# A nanobody against a MmcQ/YjbR family DNA-binding protein

The target is the MmcQ/YjbR family DNA-binding protein from *Galliscardovia ingluviei*.

Target sequence: MDFIALAKQIAQELPAAEIYPFADRWDAARVREKWFALFTEHQGNAIINLKADPADAKLLCETYEGITPGYHMNKKHWISVYAHKDVNDQLLRELIIDSYLNVVASLPKAMQPVHPERFARESSSPQSVL

Starting nanobody, numbered sequentially along the chain: DVQLVESGGGLVQPGGSLRLSCAASGRTVSDYNMGWFRQAPGKEREFVVAILADGYTIDAVSLEGRFTISRDNAKNTVYLQINSLRPEDTAVYYCASGDPDSDLPLLEPDGVDYWGQGTLVTVSS

The predicted pose of the binder on its target:
């Protein structure tokens, strides 16, 4: 499965998430009308924009060559993830889930499709991040 | 006190062309994300096209390249060129501005800080 197809599959599986083409060459994943992932291409390279806390975004960009500040997004709160040997499928999954949970946590509780802290514990291994 | 004032709407025939203008004050159009949305009767406001502060343009996929955004920095004005007009393009067109430093996603309605009052485009059948 190619990089973009895997990323979209992960995003689509998340509760109440939907993916739609919002612009030419851009797809978006949203939960309760809030974007948590964007999918695009530049010069043949697939790009996945994800939301991250500023400290995490800075650390990720410093740690992984396949992760940069957000392409055409706020650089403080968004990262771009590329297909790269240092970004394996597990890391990609964790980054997408983290972006989704960041957005869910900002919603009014009545609109949250999952309890974000409980979902985070159930969705990821304690040993698999960083 | 940001103001966005649209002009250039009107009645046009199918296949025609129209150019809308959005004169901005209180924001420099080259420093912000600028865009156009539209709202047809009985429908929600939808994204049409944007030019980001860095000059990158994004078009709605459903509009097949018929809509082109540009800006004139000297006049602090953004334009929307609409070609090959169709009856389904009938809508109120809104100029929109968004802060590139916001953590909100670009080009969704919640990412828009300021709206114009809108200008009506009617495409006759």
């Amino acid at each position: 499965m190619d990089f973009i197809a895997l990323a979209k599959q992960i995003a689509q599986e998340l509760p109440a998430a939907e993916i739609y083409p919002f612009a030419d060459r851009w797809d978006a994943a949203r939960v309760r009308e809030k974007w948590f992932a964007l999918f695009t291409e530049h010069q043949g390279n697939a790009i996945i924009n994800l939301k991250a806390d500023p400290a995490d975004a800075k650390l990720l960009c410093e740690t992984y060559e396949g992760i940069t500040p957000g392409y055409h997004m706020n650089k403080k709160h968004w990262i771009s993830v590329y297909a790269h040997k240092d970004v394996n499928d597990q890391l990609l999954r964790e980054l997408i889930i983290d972006s989704y949970l960041n957005v869910v946590a900002s919603l009014p509780k009545a609109m949250q499709p999952v309890h974000p802290e409980r979902f985070a514990r159930e969705s990821s291994s304690p040993q698999s991040v960083l | 006190d940001v103001q966005l004032v649209e002009s250039g709407g009107g009645l046009v025939q199918p296949g025609g062309s129209l150019r809308l203008s959005c004169a901005a004050s209180g924001r420099t159009v080259s420093d912000y994300n600028m865009g156009w949305f539209r709202q047809a009767p009985g429908k929600e406001r939808e994204f049409v096209v944007a030019i980001l502060a860095d000059g990158y343009t994004i078009d709605a996929v459903s509009l097949e390249g018929r809509f082109t955004i540009s800006r004139d920095n000297a006049k602090n004005t953004v334009y929307l060129q609409i070609n090959s007009l169709r009856p389904e393009d009938t809508a109120v067109y809104y100029c929109a501005s968004g802060d590139p430093d916001s953590d909100l996603p670009l080009l969704e309605p919640d990412g828009v800080d300021y709206w114009g009052q809108g200008t009506l485009v009617t495409v006759s059948s």

Every structure and outcome described here is computed from models of the two proteins together, and none is measured.

## 1. Y56->S and I58->L

The first step changes two residues in the binder's CDR2. Y56 hydrogen-bonds to target W26 and lies against both W26 and H72, while binder I58 only grazes target F22, A23 and W26.

The variant is predicted to bind far worse, and the starting sequence remains the working design. No reliable pose emerges, so there are no new contacts to read. Losing the tyrosine ring is a plausible cause, but the effects of the two substitutions cannot be separated.

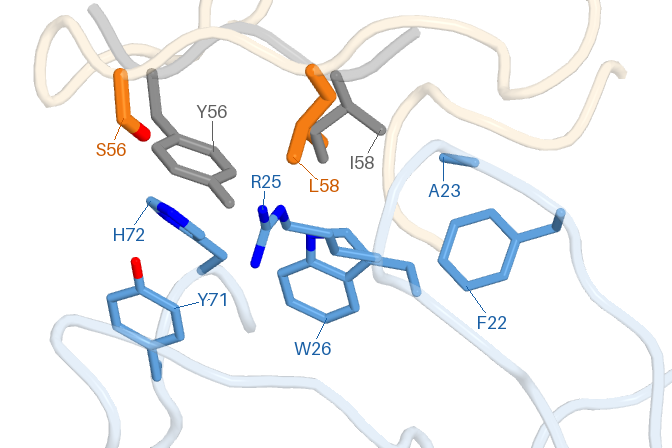
Y56->S and I58->L, with old side chains in gray, new ones in orange, and target residues including F22, A23, W26 and H72 in blue. Each close-up shows one of several predicted models, with close polar atoms joined by dashes; the discussion ignores those that don't recur across predictions.

## 2. S102->K and P105->E

In CDR3, S102 has a backbone hydrogen bond with target N74, and P105 rests against target W35 and W78.

The modelled interface improves, and both substitutions enter the working design. K102 has no lasting partner, and E105 merely brushes target W35, M73 and W78. The gains lie nearby: binder D103 meets target H72, while binder L104 settles against target W26 and pairs its backbone with that of H72. In exchange, the binder gives up the D103 salt bridge to target K51, the D54 hydrogen bond to target H72 and the packing of Y56 against target W26. The pair probably helps by reseating the loop, though neither substitution can be credited alone.

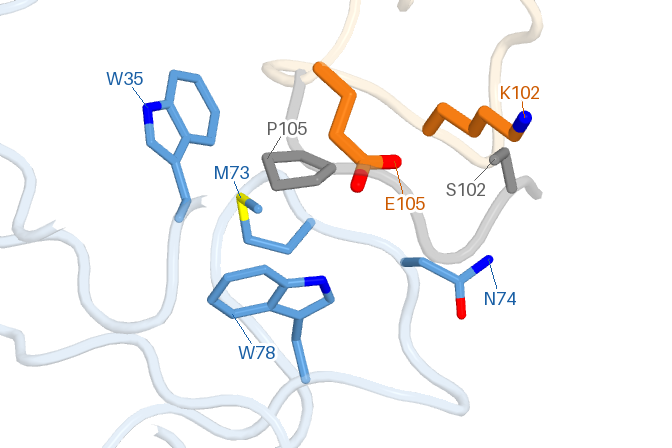
S102->K and P105->E, shown with target W35, M73, N74 and W78.

## 3. E105->D

This substitution shortens the CDR3 glutamate that lightly touches target W35, M73 and W78, while keeping its charge.

Predicted binding is reduced, so E105 stays. Aspartate retains only a faint contact with target W35, and binder L104 no longer lies against target H72. Because the charge is the same, the difference probably comes from reach or from the local shape of the loop.

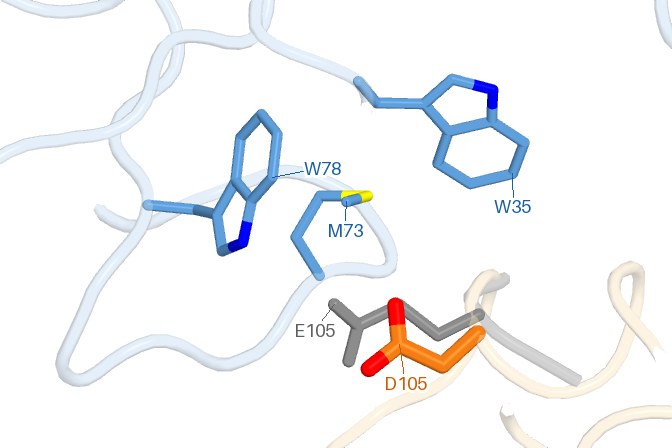
E105->D, shown with target W35, M73 and W78.

## 4. E108->L

Binder E108, in CDR3, lies against W35 on a target strand and also hydrogen-bonds to it.

With leucine here the nanobody is predicted to bind better, and the substitution is carried forward. L108 gives up the hydrogen bond but stays against target W35. Elsewhere, binder D103 gains packing against target M73 and a hydrogen bond to its backbone. The broad indole surface probably suits a hydrocarbon neighbour better than a carboxylate, which is costly to withdraw from water.

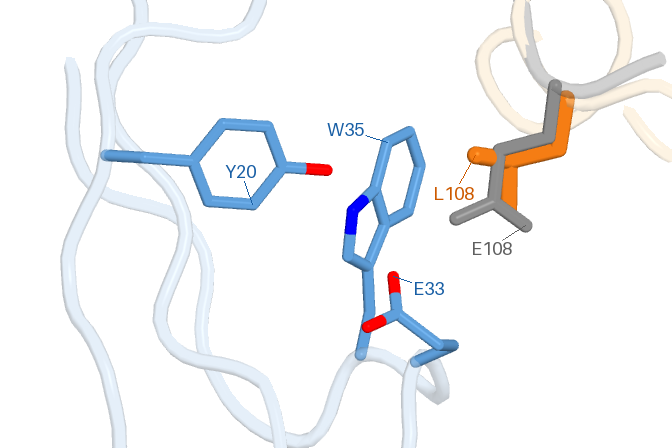
E108->L, shown with target Y20, E33 and W35.

## 5. E105->D

The same shortening is now made with L108 in place. Binder E105 still skims target W35, M73 and W78.

The modelled interface deteriorates, and the working design keeps its glutamate. D105 holds no persistent contact. Binder L104 gains target W35, but binder D101 loses its backbone hydrogen bond to target N74, and binder D103 lets go of target M73. Binder D59 also comes close to the like charge of target D24. In both backgrounds, the shorter side chain appears to disturb the surrounding loop.

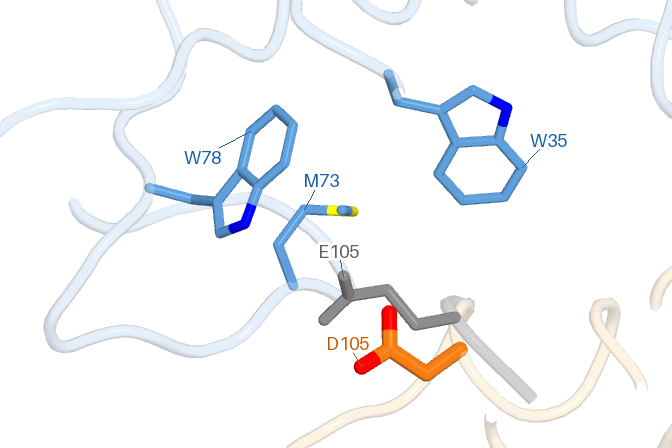
E105->D, drawn beside target W35, M73 and W78.

## 6. Y56->V

Here the CDR2 tyrosine alone is replaced, by a small branched residue. In the working design it hydrogen-bonds to target W26 and leans on target H72.

Predicted binding is reduced, and Y56 is retained. Valine cannot form the hydrogen bond and scarcely reaches target H72. Binder I58 comes away from target A23 and W26, and binder D101 loses its bond to target N74, although binder D103 gains one to target H72. The tyrosine seems to help seat its neighbours as well as making contacts of its own.

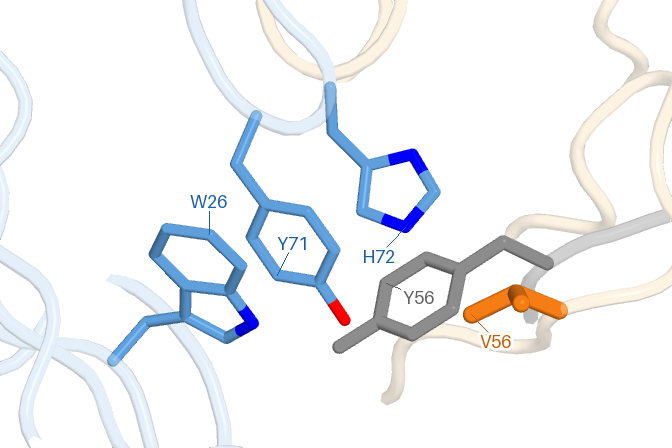
Y56->V, shown with target W26, Y71 and H72.

## 7. L52->Y and Y56->N

These substitutions add a ring at one CDR2 position and remove it from another. Binder L52 and Y56 both lie against target H72, and Y56 also hydrogen-bonds to target W26.

The modelled interface deteriorates sharply, and neither substitution is kept. The complex has no dependable pose. A tyrosine at 52 does not appear to stand in for the one at 56, though it may also cause crowding of its own.

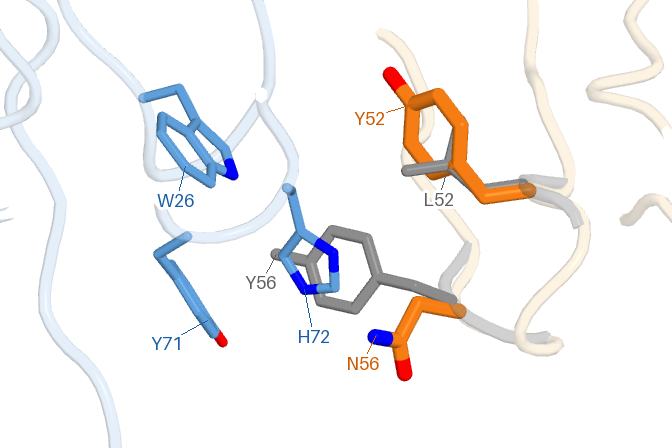
L52->Y and Y56->N, with the variant laid onto the earlier design's pose beside target W26, Y71 and H72.

## 8. L104->V

Binder L104, in CDR3, nestles among target W26, H72 and M73, and its backbone hydrogen-bonds to that of H72.

The valine variant is predicted to bind worse and is set aside. V104 keeps no stable contact with the target, and binder I58 loses its packing against target A23 and W26. Valine is also hydrophobic, but it is shorter and branches next to the backbone, so it probably cannot fill the same space.

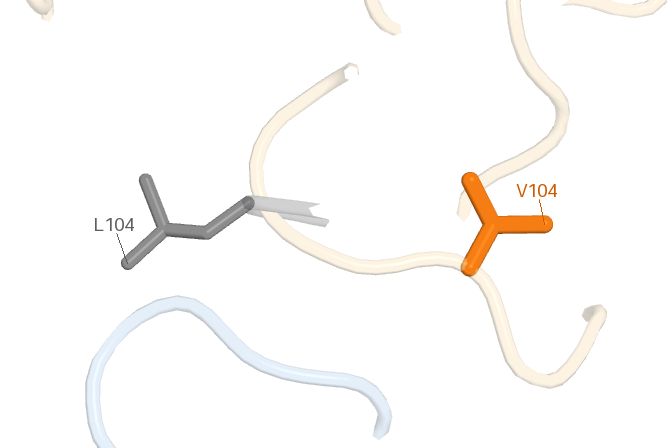
L104->V, with the old binder laid onto the new pose and no target residue close enough to be drawn.

## 9. Y56->M

A long, flexible side chain now replaces the CDR2 tyrosine that bonds to target W26 and rests on target H72.

Predicted binding is reduced, leaving the working design as it is. Methionine preserves the packing against target H72 but not the hydrogen bond. As with valine, binder I58 leaves target A23 and W26, binder D101 loses its bond to target N74, and binder D103 gains one to target H72. Hydrophobic contact with the histidine is apparently only part of what tyrosine supplies.

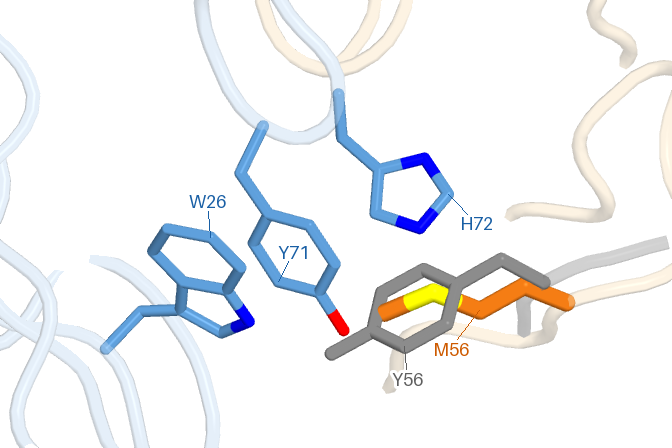
Y56->M, shown with target W26, Y71 and H72.

## 10. D103->G

This step removes a CDR3 side chain altogether. Binder D103 sits against target H72 and M73 and hydrogen-bonds to the M73 backbone.

Predicted binding is improved, and G103 joins the working design. Glycine makes only glancing contact with those two target residues. Binder D54 regains its hydrogen bond to target H72, while binder L52 slips away from that histidine. The contacts alone do not explain the gain. Glycine may ease the backbone beside L104, or spare the cost of partly burying a charge.

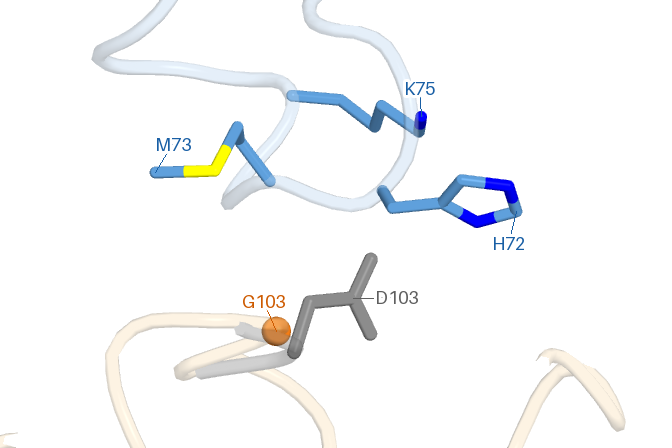
D103->G, shown with target H72, M73 and K75.

## 11. L107->A

Binder L107, in CDR3, lies against F22 on a target strand, and alanine trims it to a methyl group.

Predicted binding is essentially unchanged, and L107 stays. Alanine still reaches target F22, and binder L104 picks up a contact with target L38. The full bulk of leucine seems unnecessary here, perhaps because the loop adjusts around the smaller residue.

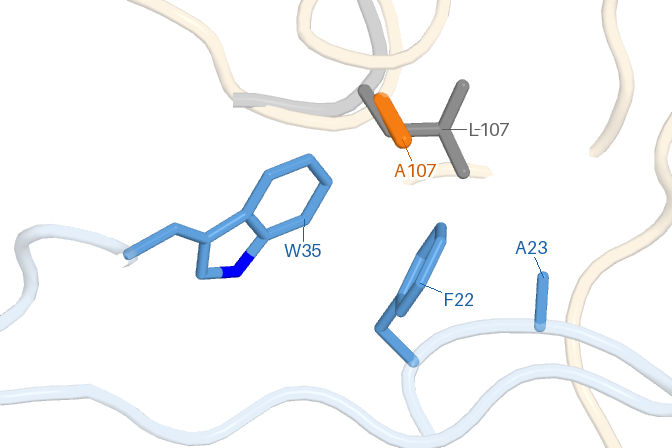
L107->A, shown with target F22, A23 and W35.

## 12. L106->I

In the working design, CDR3 residue L106 has no persistent contact with the target. The substitution moves the branch in its side chain.

The variant is predicted to bind about as well and is not adopted. I106 likewise finds no partner, although binder L52 returns to target H72. Branching probably matters little at a position so loosely involved.

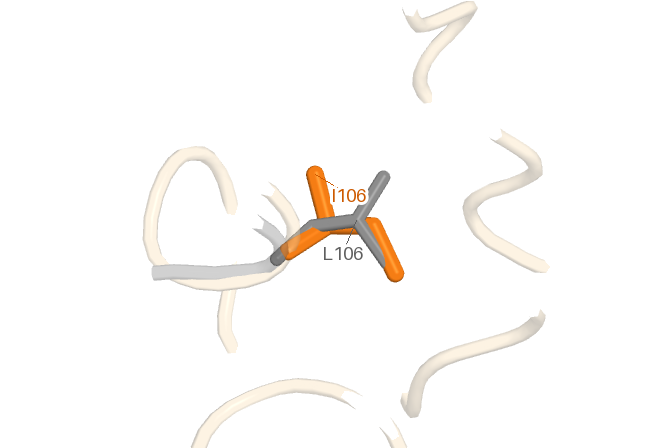
L106->I, with no target residue near enough to be drawn.

## 13. T28->A and P100->K

Neither T28 in CDR1 nor P100 in CDR3 engages the target consistently.

The modelled interface is about as good as before, and both original residues remain. The new side chains also stay unengaged. Binder L52 regains target H72, while binder D54 loses its bond to that residue and binder Y56 its packing against target W26. These shifts appear either to be minor or to offset one another.

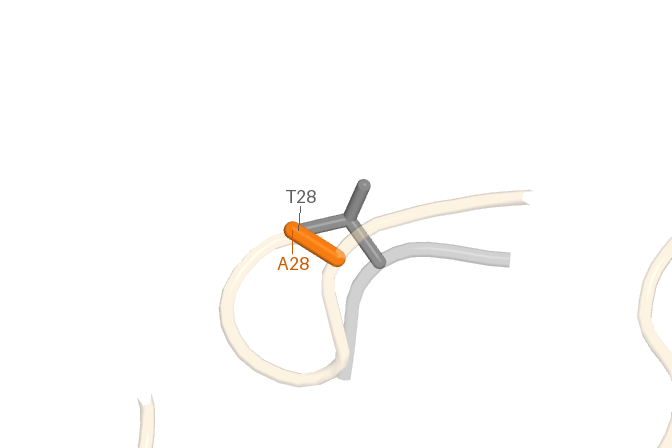
T28->A, with no target residue close enough to appear.

## 14. Y56->H

Binder Y56 now lies against target W26 and H72 and hydrogen-bonds to W26. Histidine puts a smaller, more polar ring at this CDR2 position.

Predicted binding is greatly reduced, and tyrosine is kept. H56 still meets target H72, as binder L52 now does, but both the packing and the bond to target W26 are gone. Taken with valine and methionine, this suggests that the site needs tyrosine's combination of a broad ring and a far-reaching hydroxyl. The contacts do not show why histidine costs so much.

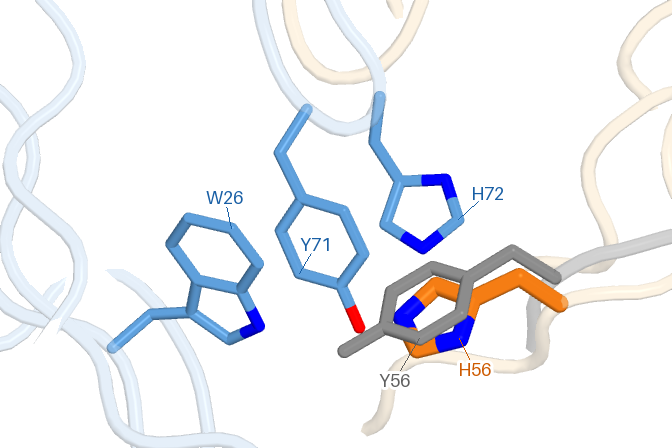
Y56->H, shown with target W26, Y71 and H72.

## 15. L104->N

A polar residue of similar size replaces the CDR3 leucine that sits among target W26, H72 and M73 and pairs with the H72 backbone.

The nanobody is predicted to bind far worse, so L104 stays. Asparagine keeps the backbone bond and lies against target F22, W26, W35 and M73, and binder L52 again meets target H72. The likely problem is that an amide among these largely nonpolar groups gives up water without finding replacement hydrogen bonds. Together with the valine result, this points to a need for both length and hydrophobicity.

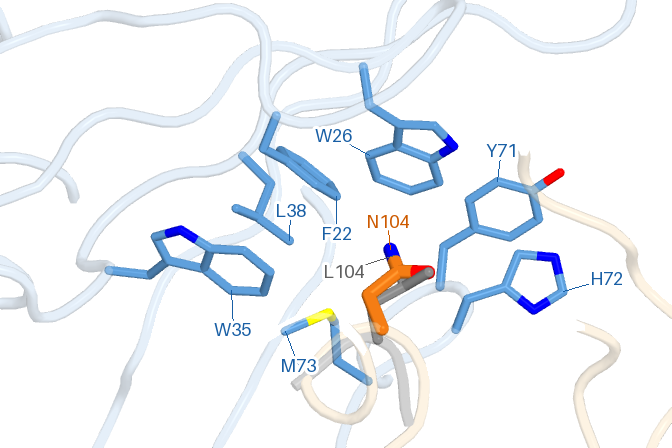
L104->N, shown with target residues including F22, W26, W35, H72 and M73.

## 16. Y32->L

Binder Y32, in CDR1, has no sustained contact with the target.

Predicted binding is about the same, and the working design keeps Y32. Leucine finds no partner either, and the CDR2 contacts shift just as in step 13. This position probably contributes little to recognition.

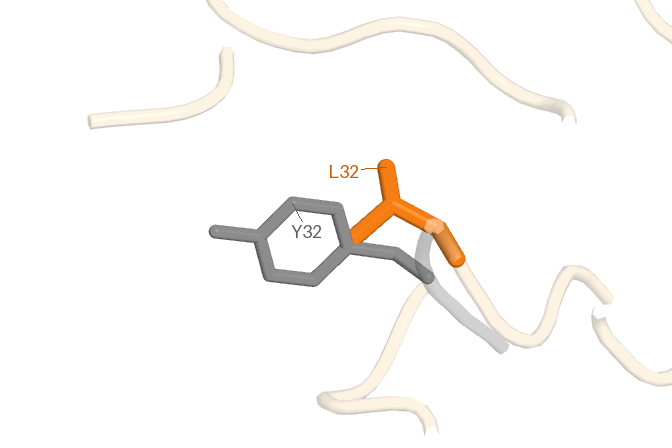
Y32->L, with no target residue within drawing range.

## The resulting design

The best design overall is the working design from step 10, which carries S102->K, D103->G, P105->E and E108->L. It is predicted to bind far better than the starting nanobody, and its interface is modelled with confidence.

Final sequence: DVQLVESGGGLVQPGGSLRLSCAASGRTVSDYNMGWFRQAPGKEREFVVAILADGYTIDAVSLEGRFTISRDNAKNTVYLQINSLRPEDTAVYYCASGDPDKGLELLLPDGVDYWGQGTLVTVSS

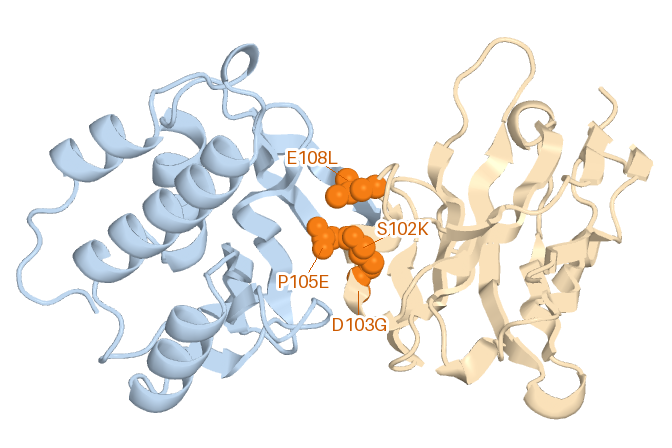
The whole final complex, with the target in pale blue, the binder in pale orange, and side chains that differ from the start as orange spheres.

## What this target wants from a binder

The predictions favor a binder that covers the target's aromatic strand residues F22, W26 and W35 while holding its loop at H72, M73 and N74. Two binder positions stand out. At 56 they favor tyrosine, which spans target W26 and H72 and hydrogen-bonds to W26. At 104 they favor leucine, which fits among target W26, H72 and M73 and pairs with the H72 backbone.

Beside target W35, the models prefer leucine to glutamate at binder position 108, and glutamate to aspartate at 105. They prefer glycine to aspartate at 103, while the benefit of K102 cannot be separated from that of E105. Either leucine or alanine serves at 107, against target F22.

Further support comes from binder I58 and V61 around target A23, from the hydrogen bond of binder D54 to target H72, and from backbone bonds linking binder D59 to target D24 and binder D101 to target N74. The side-chain needs of these positions are not tested individually.

The predictions argue against replacing the binder's Y56, shortening L104 or E105, or placing a polar amide at 104, even when it appears well packed. The substitutions tried at binder positions 28, 32, 100 and 106, which lack lasting target contacts, leave predicted binding about where it is.